Substitutions in a minibinder against a DUF3263 protein

The starting design was a 79-residue minibinder that laid a small beta sheet and parts of two helices against its target, a DUF3263 domain-containing protein from Mycobacteriaceae. All structures and binding outcomes here were estimated by computation, and none has been measured.

Target sequence: MLLQERETTMHLDWYDRGILTFVLGCATGAEPSNDASLAQFGITTPRVMRRFDAVLDAVRSHQFPLDDADLTLVHQAVDYRDHMPRTG

Starting binder: SKPRVFNFPNFSIIFDPKDQMAFLFPSGGTPDELLEELKKNIESPEIKSDPEAEKLLKKSLKILERQNRVYKARLARVA

The two are predicted to dock like this:
């Protein structure tokens, strides 16, 4: 019998999933408004975007075995970031 | 300094001192179970010997508790 073998997979916690999905809900090339960010998370858009960027970097640097749904979400988030002007 | 990784049975934690952030990666369990594990792991020797990690993990716990209550409230309204 072949089991679907991954001994343990991991996933993003619900805060970080929320951050990624919130930013991805914006039109390409846009960022959320401060009002929307404060309403959703209680923080400003610059801090939302810092968390968004840092989550993506953490996932890439440590290569945790994320489940397929969160890998897809991360890939979408990376593509979104690549379509933004770089801030340095 | 470099990010530090703490591995516990049901989740891994990355501490990023550059951005002063903690990232949690669960490997299973419900949100309530994860929150209980997090409370317990804050008291572990690994975390207690690292005041910066302890501070960030306590902040993460509060955020996750709040967001868990928001999530549960949304489910109750949909049901």
């Amino acid at each position: 019998m072949l089991l679907q073998e991954r001994e343990t997979t991991m996933h993003l916690d619900w805060y970080d999933r929320g951050i990624l999905t919130f930013v991805l809900g914006c039109a390409t090339g846009a960022e959320p408004s401060n009002d929307a960010s404060l309403a959703q998370f209680g923080i400003t858009t610059p801090r939302v975007m810092r968390r968004f960027d840092a989550v993506l970097d953490a996932v890439r640097s440590h290569q945790f075995p994320l489940d397929d749904a969160d890998l897809t979400l991360v890939h979408q988030a990376v593509d979104y970031r690549d379509h933004m002007p770089r801030t340095g | 300094s470099k990010p530090r990784v703490f591995n516990f049975p049901n989740f891994s934690i990355i501490f990023d001192p550059k951005d002063q952030m903690a990232f949690l990666f669960p490997s299973g369990g419900t949100p309530d179970e994860l929150l209980e594990e997090l409370k317990k792991n804050i008291e572990s020797p690994e975390i207690k010997s690292d005041p910066e990690a302890e501070k960030l993990l306590k902040k993460s716990l509060k955020i996750l508790e709040r967001q868990n209550r928001v999530y549960k409230a949304r489910l109750a309204r949909v049901a």

The binder's third strand ran through the middle of the site. Its Met21 and Phe23 rested on the target helix spanning Arg50 to Ala58, Phe25 sat among nonpolar target side chains, and Pro26 made a backbone hydrogen bond with target His11. The binder's first and third helices gathered around target Trp14 and Tyr15. Each variant was compared with the parent sequence, meaning the best design up to that point.

1. I14L/M21I changed two sheet residues. Binder Ile14 had touched target Ala58, His62 and Phe64, while Met21 had covered target Arg50, Arg51 and Ala54. Modeling suggested that the binder lost affinity. Leu14 kept the same partners, but Ile21 only grazed Arg51 and Ala54. A shorter, branched side chain may have lacked methionine's reach, although the pair could not establish this.

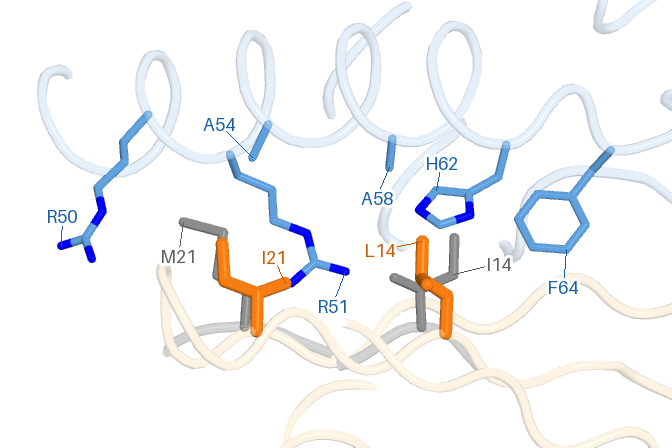
I14L/M21I near target Arg50, Arg51, Ala54, Ala58, His62 and Phe64, with old side chains in gray, new ones in orange and target residues in blue. Only one of the repeated predictions is pictured each time, with dashes for its possible hydrogen bonds; only those that persist from model to model count as bonds in the text.

2. D19E/R74M altered binder Asp19, a loop residue salt-bridged to target Arg50, and Arg74, which had no lasting target contact from the third helix. Affinity was predicted to increase, and both substitutions entered the parent sequence. Glu19 only brushed Arg50 in this model and Met74 found no steady partner, though binder Leu24 now met target Asp13. These contacts did not explain the gain or assign it to either substitution.

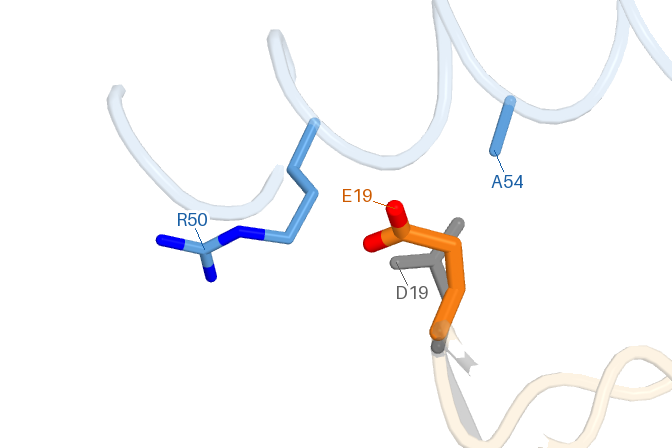
D19E beside target Arg50 and Ala54.

3. R66S/Q67H fell in the binder's third helix. Arg66 had skimmed target Phe41 and Gly42, while Gln67 had leaned on target Tyr15 and hydrogen-bonded to the backbone of Gln40. The variant appeared in the models to bind far less tightly. Ser66 reached nothing, and His67 touched Tyr15 and Phe41 without that hydrogen bond. Losing the bond may have contributed, as may serine's weaker preference for helices.

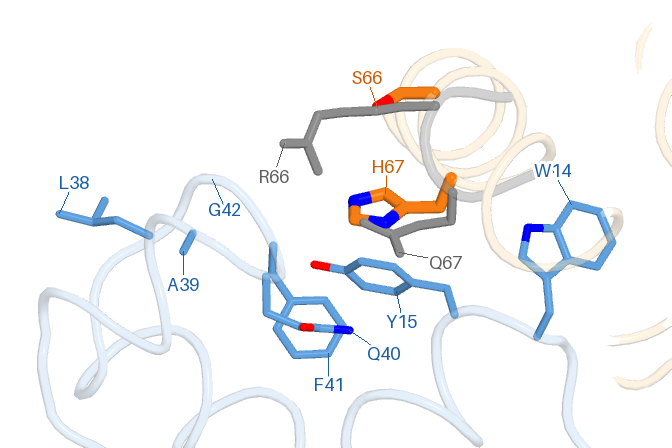
R66S/Q67H with target Trp14, Tyr15, Gln40, Phe41 and Gly42.

4. G29T/P31V replaced binder Gly29, a loop residue without a steady target partner, and Pro31, which lay against target Trp14 from the first helix. Modeling suggested a loss of affinity. Neither new residue held a target contact, although binder Val70 and Met74 now reached Trp14. Glycine and proline have unusual backbone preferences, so replacing them may have disturbed the turn into this helix.

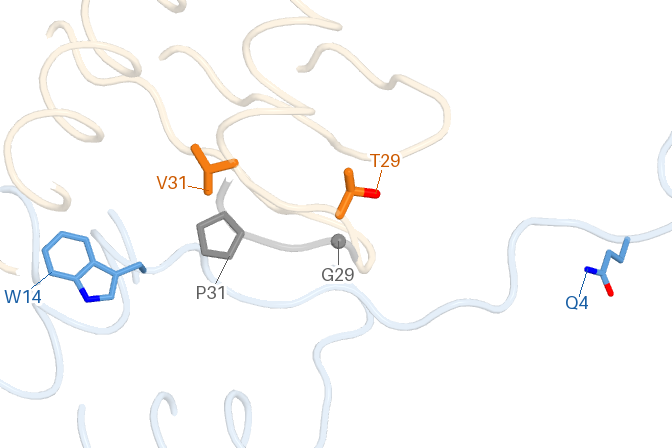
G29T/P31V with target Gln4 and Trp14.

5. I14L came alone, on the second strand, where the parent's Ile14 touched target His62 and Phe64. Affinity was expected to rise, and the substitution was carried forward. Leu14 kept both partners and added target Ala58, perhaps because branching farther from the backbone fitted this patch better. That pointed to M21I as the liability in variant 1, although the parent had since changed.

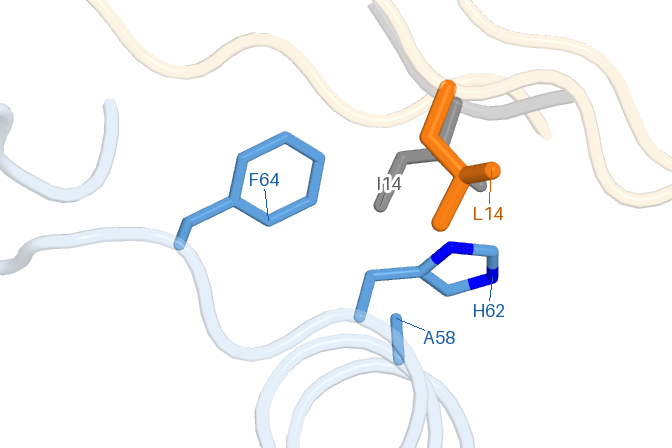
I14L facing target Ala58, His62 and Phe64.

6. V78A trimmed a residue near the binder's C-terminus that had no regular contact with the target. The binder appeared to bind about as tightly in the prediction, and the parent was kept. Ala78 was also clear of the target, which probably explained the indifference.

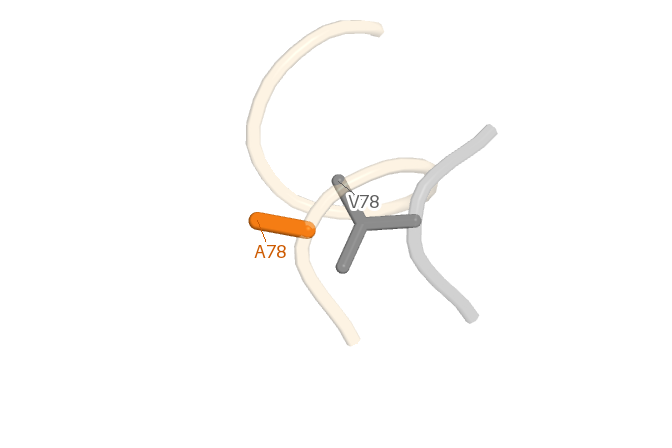
V78A, with no target residue near enough to draw.

7. K55R/Q67H changed two residues of the binder's third helix. Lys55 had no steady target partner, and Gln67 now lay against target Tyr15 and Phe41. Modeling suggested that the binder lost affinity. Arg55 stayed out of the interface and His67 kept both aromatic neighbors. Binder Asn68 gained target Trp14 while Phe25 lost target Leu66, but no clear cause emerged.

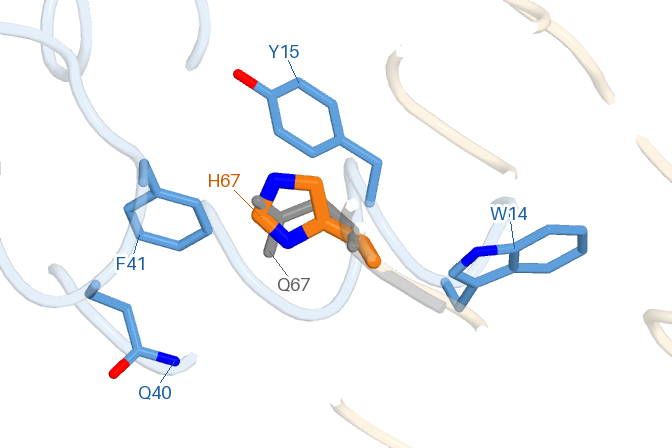
Q67H, from K55R/Q67H, with target Trp14, Tyr15, Gln40 and Phe41.

8. Q67H by itself replaced the same binder glutamine beside target Tyr15 and Phe41. Affinity was predicted to decrease. His67 again kept both contacts, so this substitution could account for the previous loss without K55R. The rigid ring may have fitted this parent less comfortably than a flexible amide, though the contacts did not show why.

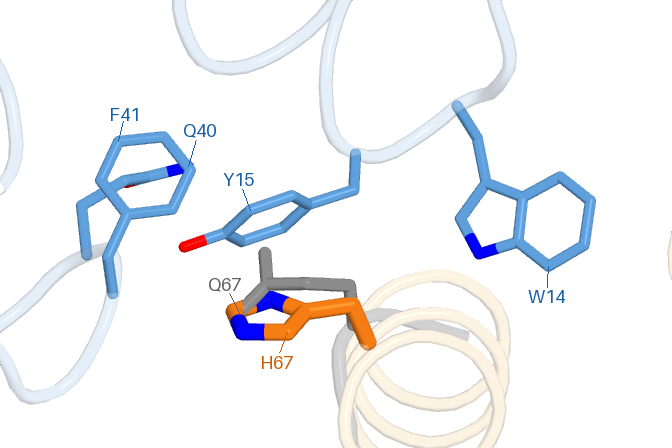
Q67H alone among target Trp14, Tyr15, Gln40 and Phe41.

9. S27D/I63K put charges at binder Ser27, a loop residue grazing target Thr9 and Met10, and Ile63, which rested on target Tyr15. The modeled binder appeared to bind less tightly. Asp27 made only glancing contacts, and Lys63 kept Tyr15 but came close to target Arg51. Repulsion between those positive charges was a plausible cause, and binder Phe25 also lost target Leu12 and Leu66.

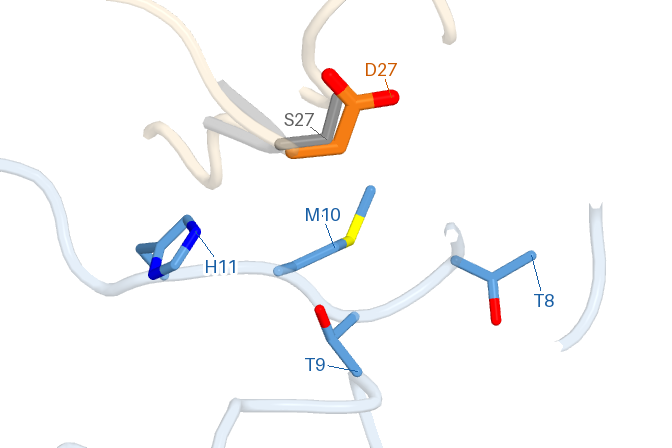
S27D, from S27D/I63K, beside target Thr8, Thr9, Met10 and His11.

10. S12V/F25W enlarged two sheet residues. Binder Ser12 had touched target Met10, and Phe25 had nestled among target Met10, Leu12, Val59, Phe64 and Leu66. Modeling suggested that affinity fell. Val12 added Phe64, and Trp25 exchanged Leu66 for Ala58, which binder Leu14 no longer reached. The larger ring may have crowded its neighbors, though its effect was not separated from the valine's.

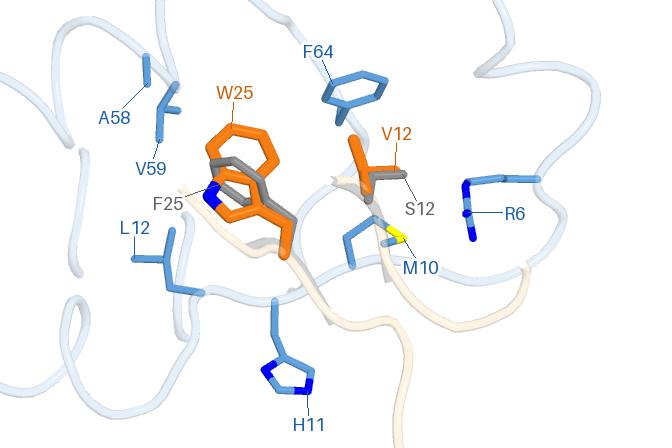
S12V/F25W with target Met10, Leu12, Ala58, Val59 and Phe64.

11. M21R/F23S altered the binder's third strand, where Met21 covered target Arg50, Arg51 and Ala54, and Phe23 covered target Arg51, Ala54, Val55 and Ala58. Affinity was expected to drop sharply. Arg21 brought its positive charge next to Arg51, and Ser23 scarcely reached target Asp16 and Arg51. Repulsion and the loss of a broad nonpolar contact could both have contributed.

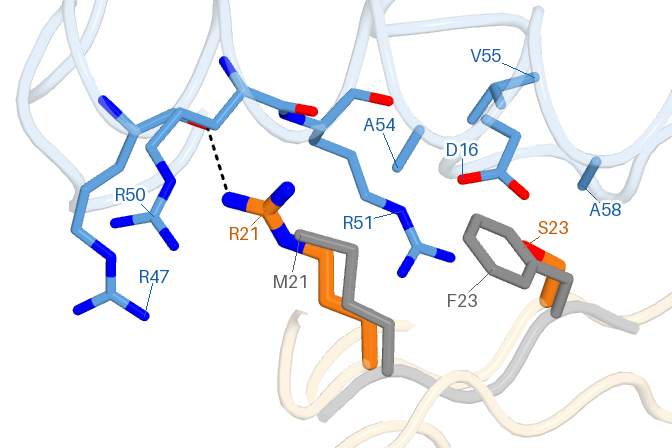
M21R/F23S against target Asp16, Arg50, Arg51, Ala54, Val55 and Ala58.

12. L35Q/L64R replaced two helical binder leucines that touched target Trp14. Leu64 also hydrogen-bonded to that residue through the backbone and met target Asp13 and Tyr15. The variant appeared, by computation, to bind less tightly. Gln35 lost its contact, while Arg64 formed a salt bridge with Asp13 but approached target Arg51. The new ion pair may have been outweighed by repulsion and poorer cover of Trp14.

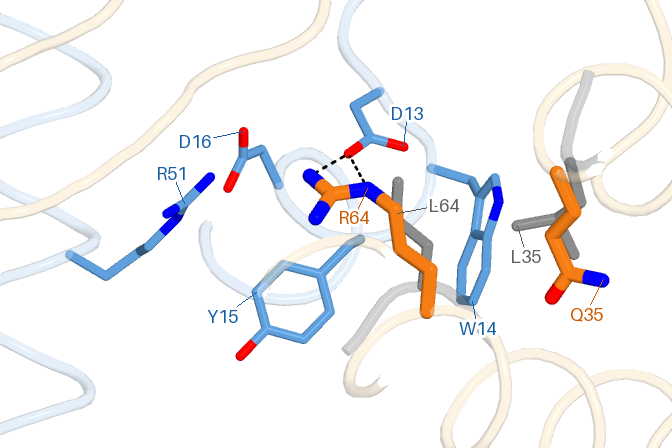
L35Q/L64R with target Asp13, Trp14, Tyr15 and Arg51.

13. F25L/N68P changed binder Phe25, in the nonpolar cluster around target Met10 and Phe64, and Asn68, which grazed target Trp14. Modeling suggested that the binder lost affinity. The pose shifted, and Leu25 kept Met10 and Phe64 but lost target Leu12, Val59 and Leu66. Pro68 still grazed Trp14, while binder Leu34 and Leu35 left it. Leucine probably underfilled the site, and proline may have distorted the third helix.

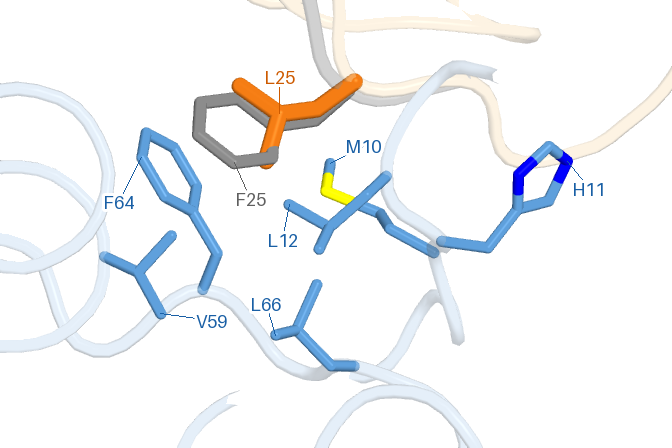
F25L, from F25L/N68P, among target Met10, Leu12, Val59, Phe64 and Leu66.

14. L14K/E19D replaced binder Leu14, which lay on target Ala58, His62 and Phe64, and Glu19, which in this parent held target Arg50 by a salt bridge and a backbone hydrogen bond. Affinity was predicted to decline. Lys14 hydrogen-bonded to target Ser61 and the Ala58 backbone, while Asp19 hardly reached Arg50. The new polar bonds probably did not repay the lost packing, though either substitution could have mattered.

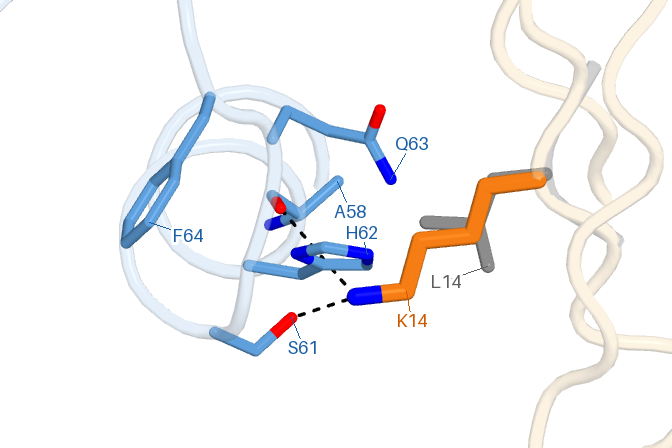
L14K, from L14K/E19D, near target Ala58, Ser61, His62 and Phe64.

15. L38F enlarged a residue of the binder's first helix that had no steady target contact. The binder appeared to bind less tightly in the models. Phe38 made no such contact either, so the interface offered no explanation, though the ring may have strained the binder's own packing.

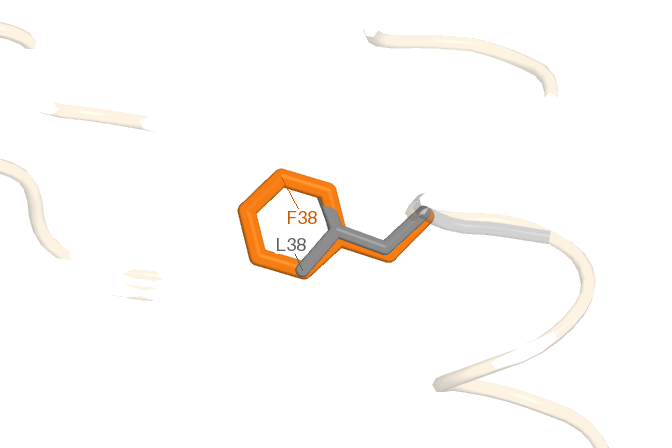
L38F, with no target residue close enough to be shown.

16. E19K/L64A reversed the charge of binder Glu19, the partner of target Arg50, and shortened Leu64, which touched target Asp13, Trp14 and Tyr15. Modeling suggested that the binder roughly retained its affinity, and the parent stayed. Lys19 only skimmed target Ala54 and Asp57, and Ala64 had no steady partner. Binder Val70 gained target Tyr15 and Phe41, and Pro3 gained target His62, which may have compensated. Neither original side chain seemed indispensable.

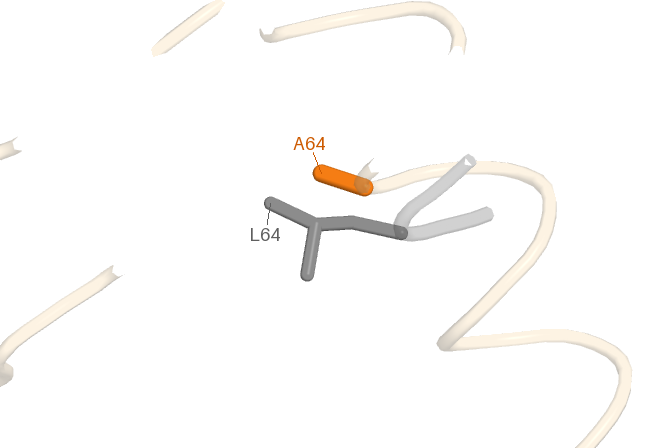
L64A, from E19K/L64A, with the old binder laid onto the new pose and no target residue near enough to draw.

17. F25Q/L64Q placed amides at binder Phe25, within the target's nonpolar cluster, and Leu64, beside target Trp14. Affinity was expected to fall steeply. No reliable pose emerged, so new contacts could not be read. Since position 64 had accepted alanine in variant 16, a polar group replacing the Phe25 ring was the likelier cause, though it was not isolated.

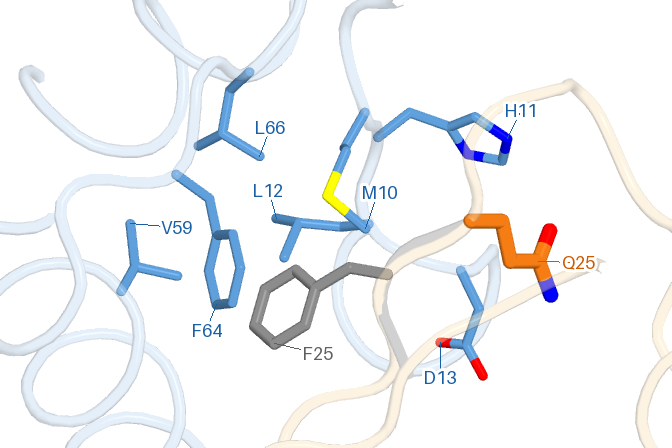
F25Q, from F25Q/L64Q, with target Met10, Leu12, Val59, Phe64 and Leu66.

18. L24K changed the binder's third strand where Leu24 rested against target Asp13. The prediction was for far weaker binding. Although lysine might in principle pair with that aspartate, the complex could not be placed with confidence. Leucine may have been needed to support the binder's fold and position this central strand.

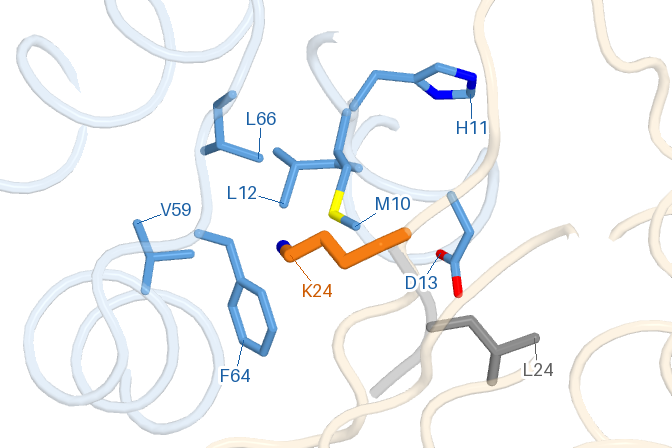
L24K laid onto the earlier design's pose, with target Met10, His11, Leu12 and Asp13.

19. Q20E/Q67H changed binder Gln20, a third-strand residue without a steady target contact, and Gln67, beside target Tyr15 and Phe41. Modeling suggested that the binder gained affinity, and both substitutions were kept. Glu20 had no steady partner, and His67 touched only Tyr15. Elsewhere, binder Leu24 gained a backbone hydrogen bond with target Asp13, Pro26 reached target Trp14 and Val5 reached target His62, while some other packing was lost. Because Q67H alone had been unfavorable in this parent, Q20E seemed to make the difference, alone or together with histidine. Attraction toward target Arg50 and Arg51 was possible, but no direct contact showed it.

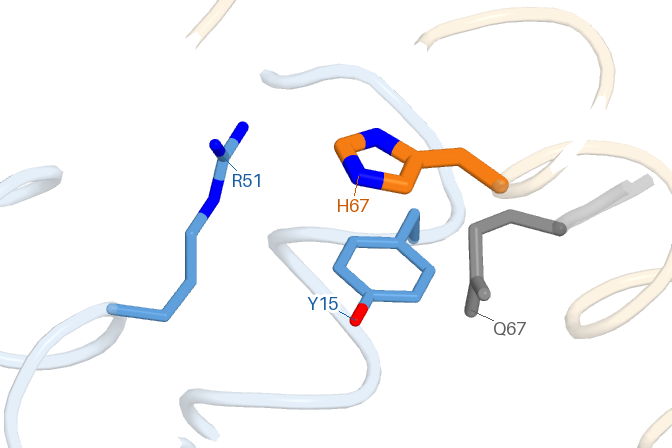
Q67H, from Q20E/Q67H, with the old binder laid onto the new pose near target Tyr15 and Arg51.

That variant was the best overall. It carried I14L/D19E/Q20E/Q67H/R74M, had a confidently modeled interface and was predicted to bind far better than the start. Its third helix met target Trp14 through Tyr71, Phe41 through Val70 and Met74, and Gln40 through Arg77.

Final binder: SKPRVFNFPNFSILFDPKEEMAFLFPSGGTPDELLEELKKNIESPEIKSDPEAEKLLKKSLKILERHNRVYKAMLARVA

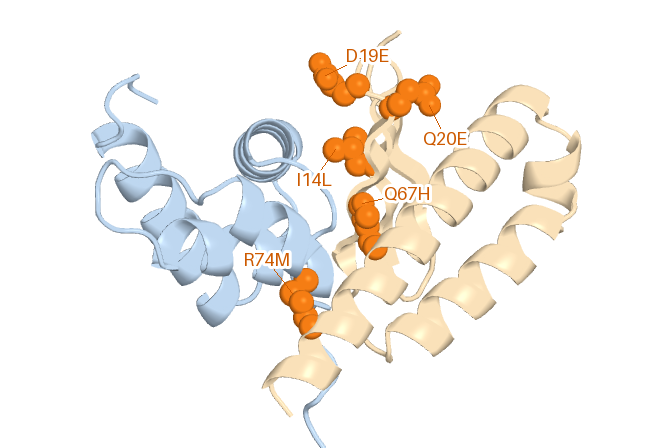
The whole final complex, with the target in pale blue, the binder in pale orange and side chains that differ from the start as orange spheres.

For this target, the predictions favored a binder whose third strand made backbone hydrogen bonds with target His11 and Asp13 and carried nonpolar side chains: Met21 and Phe23 along the target helix, Leu24 beside Asp13, and Phe25 among target Met10, Val59 and Phe64. Leucine suited binder position 14, facing target Ala58 and His62. Nonpolar cover of target Trp14 and Tyr15 recurred, although the binder residues supplying it could vary. Glutamates at binder positions 19 and 20 accompanied predicted gains, but the Arg50 salt bridge seemed dispensable, and His67 was favored only alongside Glu20.

The predictions argued against lysine at binder position 24 and phenylalanine at 38. With less certainty, because the substitutions came in pairs, they also disfavored positive charge close to target Arg51, polar residues at binder positions 14, 23 or 25, a larger or smaller side chain in place of Phe25, and changes to the Gly29 to Pro31 turn.